# Shaping a nanobody against bacterial CutA

The nanobody covers a patch of the bacterial divalent cation tolerance protein CutA that is formed by two helical stretches and a short loop. Acidic side chains lie there beside glutamines and nonpolar residues.

Target sequence: MDVKLIVFTCSPDVADQITIQAAEHRLASQIYELPVGAHYLWSMPPRVASGVTLVMITRSDLSDELYEIILELCAPELAAIVSLPIEDVHKPYVKWMARYLAH

Starting nanobody sequence: QVQLQESGGGLVQAGGSLRLSCAASGSTSGIRRMDWDRQAPGKQRELVATIARRGLILYADSVKGRFTISRDNAKNTVYLQMNSLKPEDTAVYYCNAVTRDSSGEWNRYWGQGTQVTVSS

Backbone model:
């Protein structure tokens, strides 16, 4: 199973909606919410805002659906969505992911 | 290109109701999200309500429970039902559409705005 982290930062209201959608459609097996002070460097002067960083564990073939949900709420604003391949996952957790995540 | 026409603004007493409409025309098949924003004099524009094609609905905390966003796909029209209006709801209300074209590019189109004035 190919597994990814998806990381991005948004407002708390957007984070709540992405979390609801991801859970409802079983698109992520774990979602971490990290309260942050975000510096958006693409504006002049840089925009500073309180926000939430979501870190989501998912199966690699589900990441495009997560991107679509994120972009529907964040576009046309630039969304700094990054993904990281996960090198290794605890085997019992992989078994749970396989049962839980959307097919 | 998407064109947006707002209507339904006006003067209303506190506690009253208004229904805003936003009719979309042009290349409407690419619309992924419709937003209502508002801007009061001397304040920054703020998001009021969102309705996305996937059925996602968001409200600003200040309007939650009082305002309802809805969509009529047959008319390509989005509505904002505003109940229990307060003087602080006084603003120009802007409809905007977020689209994704066939090349995958995201765009935003704005209506001209409609004035809502809530008297005490």
């Amino acid at each position: 199973m190919d597994v990814k982290l998806i990381v991005f930062t948004c407002s708390p209201d957007v984070a709540d909606q992405i979390t609801i959608q991801a859970a409802e459609h079983r698109l992520a097996s774990q979602i971490y919410e990290l309260p942050v002070g975000a510096h958006y460097l693409w504006s002049m002067p840089p925009r500073v805002a309180s926000g939430v960083t979501l870190v989501m564990i998912t199966r690699s073939d589900l990441s495009d659906e997560l991107y679509e949900i994120i972009l529907e709420l964040c576009a046309p604003e630039l969304a700094a969505i990054v993904s990281l391949p996960i090198e290794d996952v605890h085997k019992p957790y992989v078994k749970w992911m396989a049962r839980y995540l959307a097919h | 290109q998407v064109q947006l026409q707002e209507s339904g603004g006006g003067l209303v007493q506190a506690g009253g109701s208004l229904r805003l409409s936003c009719a979309a025309s042009g290349s409407t098949s690419g619309i992924r999200r419709m937003d209502w924003d508002r801007q009061a004099p001397g304040k920054q524009r703020e998001l009021v309500a969102t309705i996305a094609r996937r059925g996602l609905i968001l409200y600003a905390d200040s309007v939650k429970g009082r305002f309802t966003i809805s969509r009529d796909n047959a008319k390509n029209t989005v509505y904002l039902q505003m109940n229990s209006l307060k003087p602080e709801d006084t603003a120009v209300y802007y409809c905007n559409a977020v689209t994704r074209d066939s090349s995958g590019e995201w765009n935003r189109y704005w209506g001209q705005g409609t004035q809502v004035t809530v008297s005490s």

Residues are numbered sequentially along each chain, not by an antibody convention, and CDR1 to CDR3 are the binder's three recognition loops. Each design alters the best sequence so far, called the parent sequence, and is compared with it. All structures and outcomes here are computed predictions, plausible but not confirmed by measurement.

## Design 1: R53→I

What happens when R53, in the binder's CDR2, becomes isoleucine?

Result: The modelled interface deteriorates, and the starting sequence remains the parent. R53 only grazes target E72, yet with isoleucine the binder cannot be placed reliably. So faint a contact does not explain the loss.

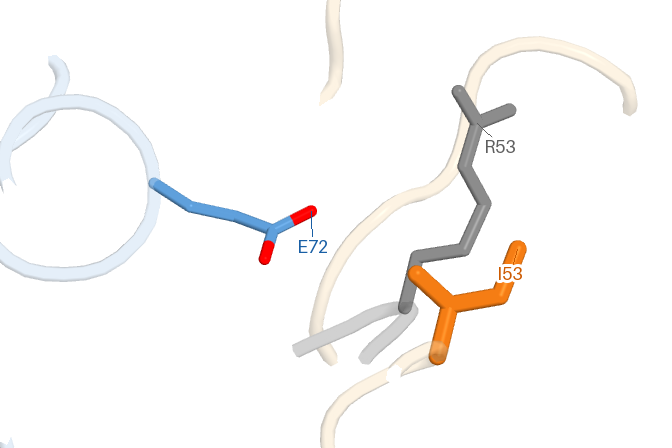
R53→I beside target E72, with the old side chain in gray, the new one in orange and the target residue in blue. The close-ups each come from a single predicted structure, whose polar contacts are dashed; the description keeps to bonds found in a majority of the models.

## Design 2: R100→K

How does lysine compare with arginine at binder position 100, in CDR3?

Result: The change is computed to be favorable, and K100 enters the parent sequence. Both residues form a salt bridge, a pairing of opposite charges, with target E68. Lysine's shorter side chain and compact charged tip may fit this spot more comfortably.

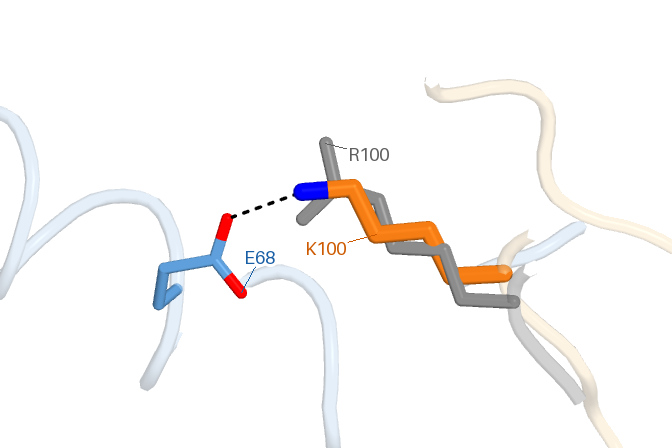
R100→K next to target E68.

## Design 3: Y59→G

What follows from reducing the binder's CDR2 residue Y59 to glycine?

Result: This design is inferior by the score and is set aside. Either residue makes only marginal contact with target D13, but binder R54 loses its backbone hydrogen bond with target E72. The effect may therefore be indirect, through a shift of CDR2 in this particular parent.

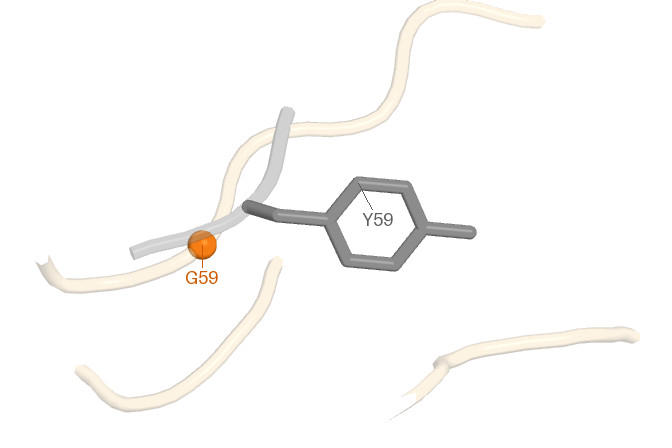
Y59→G, with no target residue close enough to be drawn.

## Design 4: R54→G

What does glycine do in place of the binder's R54, also in CDR2?

Result: The modelled interface deteriorates sharply, so R54 stays. The arginine forms salt bridges with target E65 and E72, rests against I69 and E72, and has a backbone hydrogen bond with E72. The glycine variant has no dependable placement, probably because it gives up both charge pairing and side-chain packing.

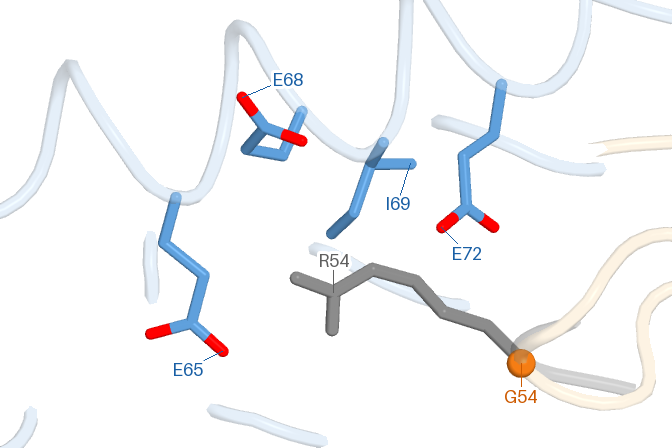
R54→G laid onto the parent's pose, with target E65, E68, I69 and E72.

## Design 5: L56→Q

How does the binder fare with polar glutamine replacing L56 in CDR2?

Result: The modelled interface improves, and Q56 is carried forward. Leucine lies against target Q21 and L73, while glutamine touches both and also Q17. Its amide plausibly suits this partly polar surface, and its methylene groups can still cover nonpolar atoms.

Other contacts shift too. Binder R32 gains packing against target E72, and binder R53 gains a salt bridge to it. Binder R54 trades its packing and backbone hydrogen bond at E72 for contact with target Q21, so the benefit may be spread over several residues.

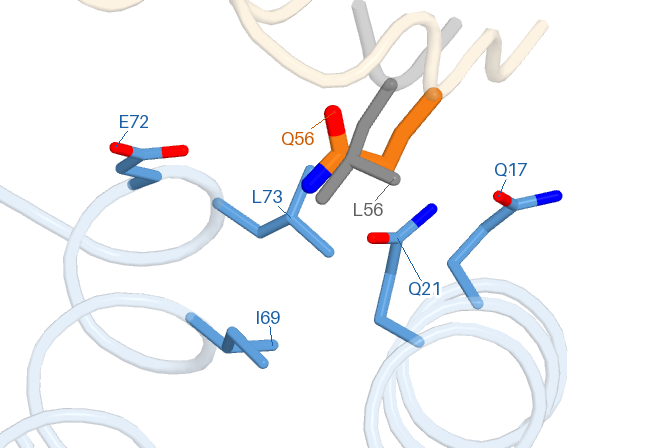
L56→Q among target Q17, Q21, I69, E72 and L73.

## Design 6: K100→E

What is the effect of reversing the charge at binder position 100 with glutamate?

Result: The reversal is computed to be strongly unfavorable, and the parent keeps K100. Lysine leans on target E68 and pairs with its charge, whereas the glutamate variant yields no convincing complex. Repulsion between two carboxylates is the likely cause, since both arginine and lysine form the bridge.

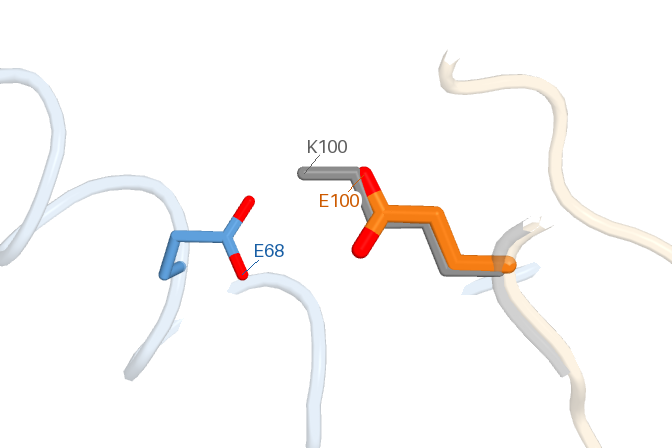
K100→E overlaid on the parent's pose, beside target E68.

## Design 7: R108→A

What happens when the binder's R108, in CDR3, is shortened to alanine?

Result: The design is far inferior by the score and is not kept. Arginine sits against target P76 and forms a salt bridge with E77. Alanine still touches P76, but the bridge disappears, as does the contact of binder V98 with that proline. The long, charged side chain appears to help seat CDR3 on the target's loop.

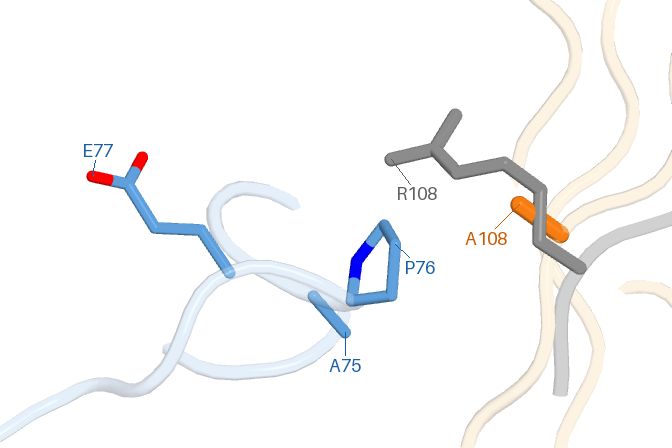
R108→A near target A75, P76 and E77.

## Design 8: L58→N

How does asparagine perform in place of the binder's L58, in CDR2?

Result: The modelled interface deteriorates greatly, and L58 is retained. Leucine nestles against target D13 and Q17, while with asparagine the binder's position becomes uncertain. Although those neighbors are polar, they may offer mainly their carbon atoms for packing, which an amide of similar size would match poorly.

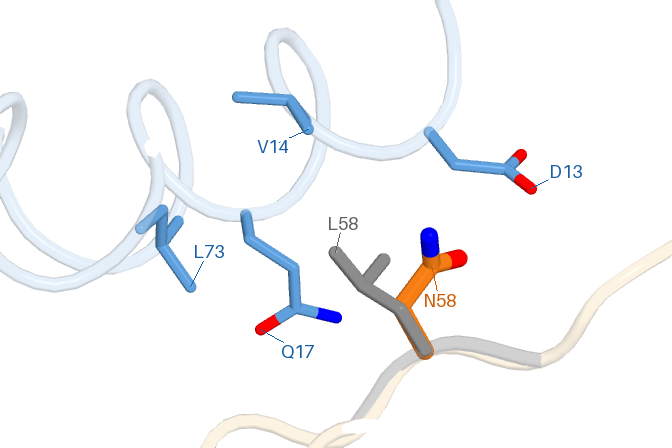
L58→N placed on the parent's pose, with target D13, V14, Q17 and L73.

## Design 9: L58→Y

What about tyrosine at the same binder position?

Result: Tyrosine is computed to be highly unfavorable, leaving the parent sequence unchanged. No trustworthy arrangement replaces leucine's contacts with target D13 and Q17. The rigid ring may be too large for the space, which suggests that shape matters here as well as polarity.

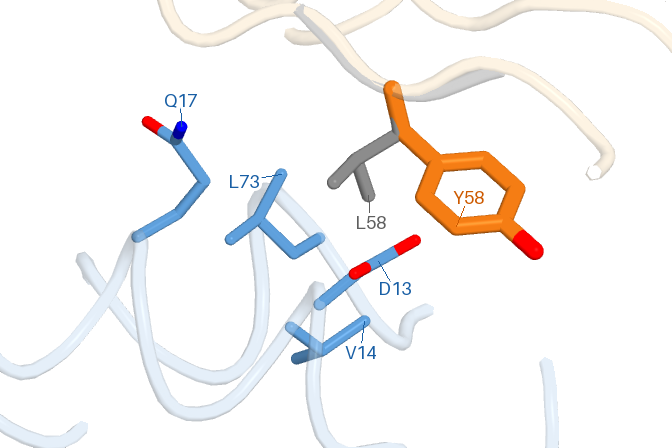
L58→Y superimposed on the parent's pose, near target D13, V14, Q17 and L73.

## Design 10: R108→N

What comes of putting asparagine at position 108 of the binder's CDR3?

Result: By the score this design is much inferior, so R108 remains. Arginine engages target P76 and E77, but the variant cannot be positioned with confidence. Asparagine, like alanine, is short and uncharged, so polarity alone seems no substitute for reach and positive charge.

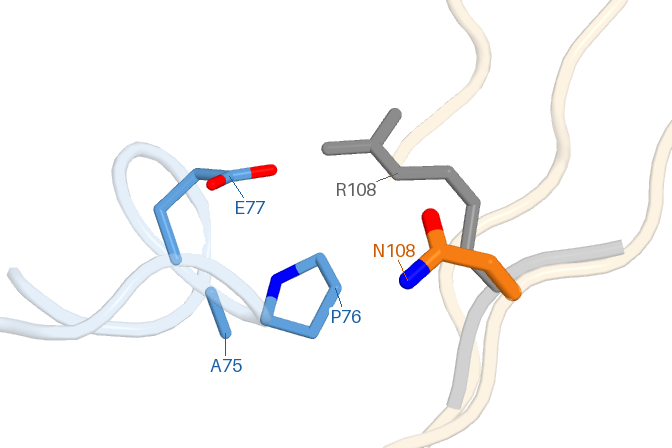
R108→N laid onto the parent's pose, with target A75, P76 and E77.

## Design 11: R53→I

How does isoleucine at binder position 53 fare in a parent carrying Q56 and K100?

Result: The design is superior by the score, and I53 joins the parent sequence. Here R53 both touches target E72 and forms a salt bridge with it. Isoleucine keeps the packing without the bridge, and neighboring binder R54 regains its own packing against E72. A compact, neutral residue may give R54 room to settle.

The same change is computed to be unfavorable in design 1, so its value depends on the surrounding sequence. Q56 is nearby in the loop, but the comparison does not separate its influence from that of K100.

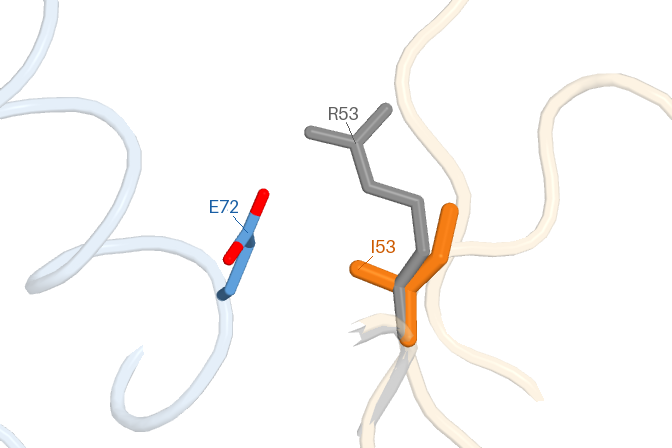
R53→I alongside target E72.

## Design 12: Y59→G

What does glycine at binder position 59 do in the present CDR2?

Result: The modelled interface is about as good as before, and the parent keeps Y59. Tyrosine and glycine again only brush target D13. Unlike in design 3, binder R54 has no backbone hydrogen bond with target E72 to lose, which might account for the difference.

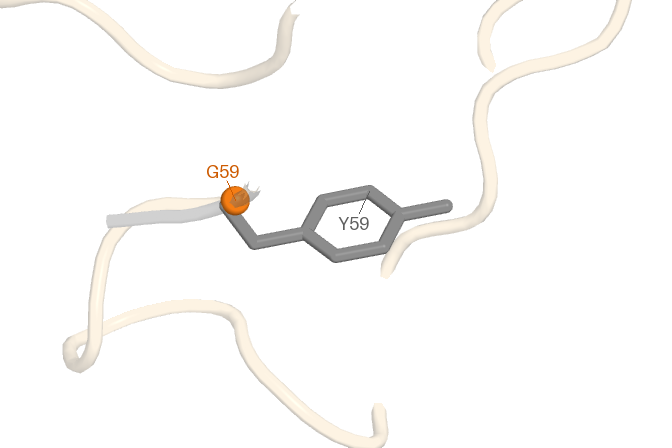
Y59→G, with no target residue near enough to appear.

## Design 13: L58→F

How does nonpolar, aromatic phenylalanine compare with the binder's L58?

Result: The modelled interface deteriorates severely, and the change is dropped. Leucine's fit against target D13 and Q17 gives way to an ill-defined complex. Phenylalanine lacks tyrosine's hydroxyl yet also fares badly, pointing to the ring's bulk or flat shape as their shared problem.

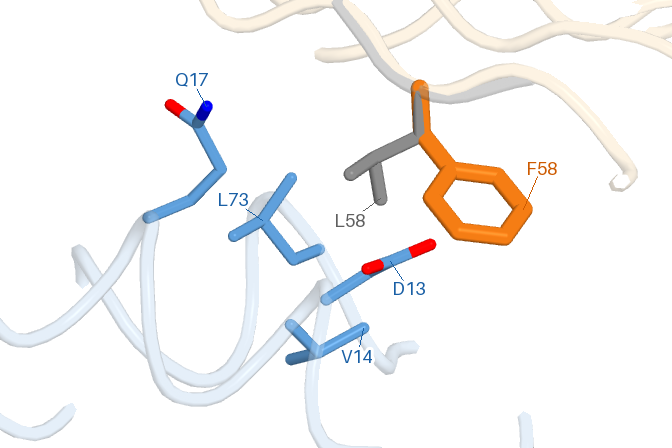
L58→F overlaid on the parent's pose, among target D13, V14, Q17 and L73.

## Design 14: W106→F

What happens when phenylalanine replaces W106 in the binder's CDR3?

Result: This change is computed to be very unfavorable, so W106 stays. Tryptophan spans target L71, E72, A75 and P76, where the helix runs into the loop. With phenylalanine no reliable binding arrangement emerges, perhaps because a single ring cannot cover the same surface.

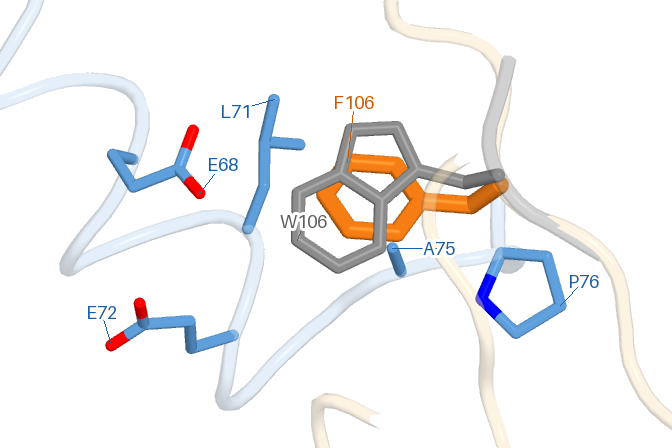
W106→F set onto the parent's pose, with target E68, L71, E72, A75 and P76.

## Design 15: M34→T

What is the effect of threonine in place of the binder's M34, in CDR1?

Result: The two sequences are roughly level by the score, and M34 is retained. Neither residue makes a consistent contact with the target, which probably explains why the exchange matters so little.

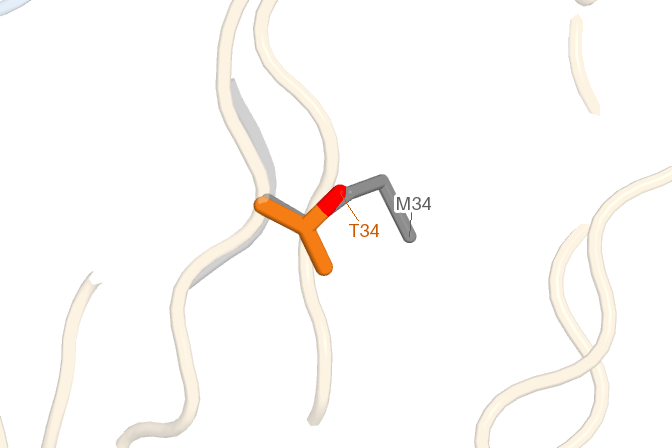
M34→T, with no target residue within drawing range.

## Design 16: I53→K

What follows when lysine brings a positive charge to binder position 53?

Result: The design is far inferior by the score, and the parent keeps I53. Isoleucine rests on target E72, whereas lysine finds no lasting partner, and binder R54 loses its contact with target Q21. A flexible, charged neighbor may unsettle R54 in this version of the loop. A nearby acidic residue does not guarantee a salt bridge.

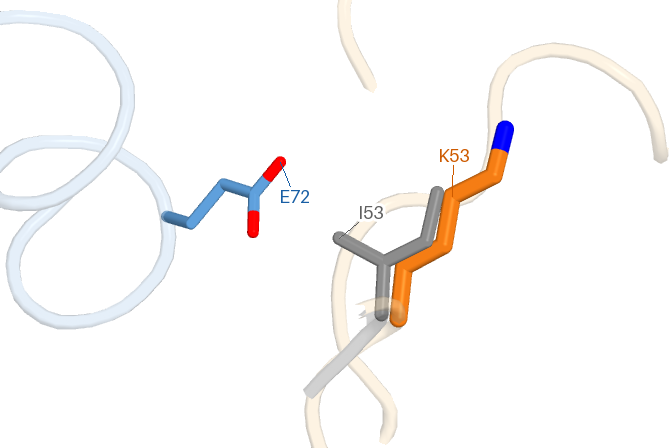
I53→K near target E72.

## Design 17: R33→M

How does methionine serve in place of R33 in the binder's CDR1?

Result: The modelled interface deteriorates steeply, and R33 remains. Arginine hydrogen-bonds to the backbone of target E72, L73 and A75 and also lies against L73. The methionine variant has no well-defined position on the target. Backbone carbonyls at the end of a helix often lack partners, and methionine's inability to donate side-chain hydrogen bonds to them is the likely problem.

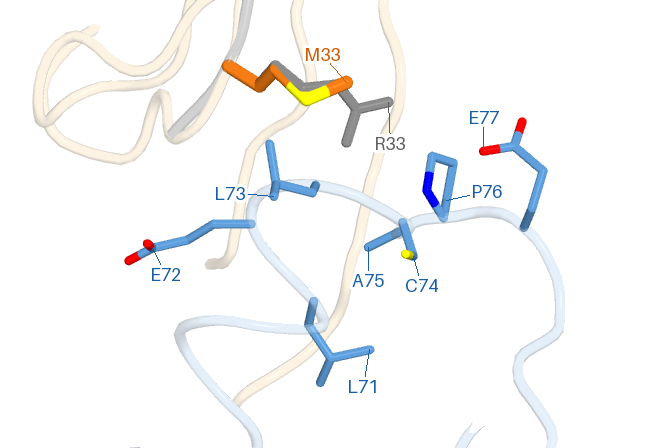
R33→M laid onto the parent's pose, along target residues L71 through E77.

## Design 18: R54→S

What does small, polar serine do at position 54 of the binder's CDR2?

Result: Serine is computed to be strongly unfavorable and is not adopted. In this parent R54 stretches across target Q21, I69 and E72 and forms a salt bridge with E72. The serine variant, like the glycine one, cannot be placed securely, suggesting a need for length, positive charge or both.

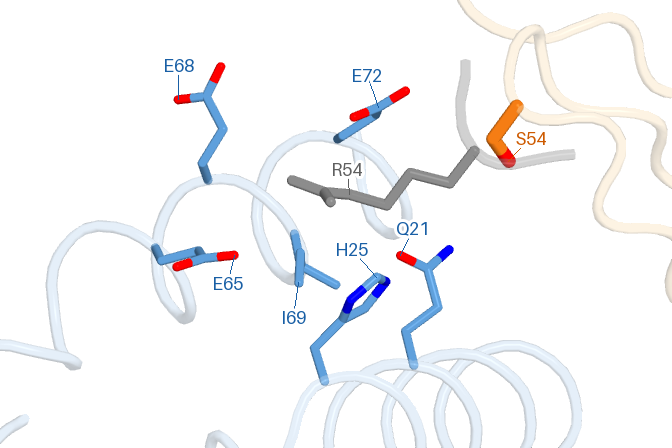
R54→S with target Q21, H25, E65, E68, I69 and E72.

## The final design and what the target favors

The best sequence is design 11, which carries R53→I, L56→Q and R100→K. It is far superior to the start by the score, although its interface is predicted with only moderate confidence.

Final nanobody sequence: QVQLQESGGGLVQAGGSLRLSCAASGSTSGIRRMDWDRQAPGKQRELVATIAIRGQILYADSVKGRFTISRDNAKNTVYLQMNSLKPEDTAVYYCNAVTKDSSGEWNRYWGQGTQVTVSS

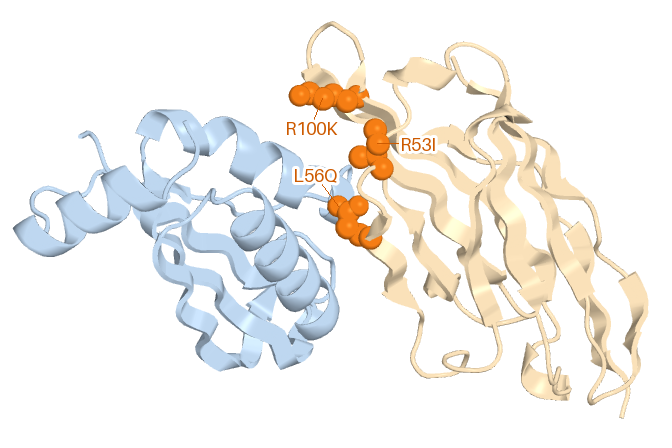
The whole final complex, with the target in pale blue, the binder in pale orange and the side chains that differ from the start as orange spheres.

The predictions favor long, positively charged binder side chains that each reach a specific partner. R54 pairs with target E72, K100 with target E68 and R108 with target E77, while R33 donates hydrogen bonds to the target backbone at the helix end. At position 100 lysine is preferred to arginine.

They also favor closely matched packing. Binder position 106 suits a broad tryptophan over target L71, E72, A75 and P76, and position 58 suits leucine against target D13 and Q17. Glutamine is preferred at 56, beside target Q17 and L73. Isoleucine is preferred at 53 once Q56 and K100 are present.

Binder R32, V98 and K64 also contact the target, and binder D61 lies near the like charge of target D13, but these positions are untested. In the final sequence, threonine at 34 or glycine at 59 makes little computed difference.

The predictions argue against the neutral replacements tried at binder positions 33, 54 and 108, an acid at 100, lysine at 53, a smaller ring at 106, and asparagine or an aromatic ring at 58.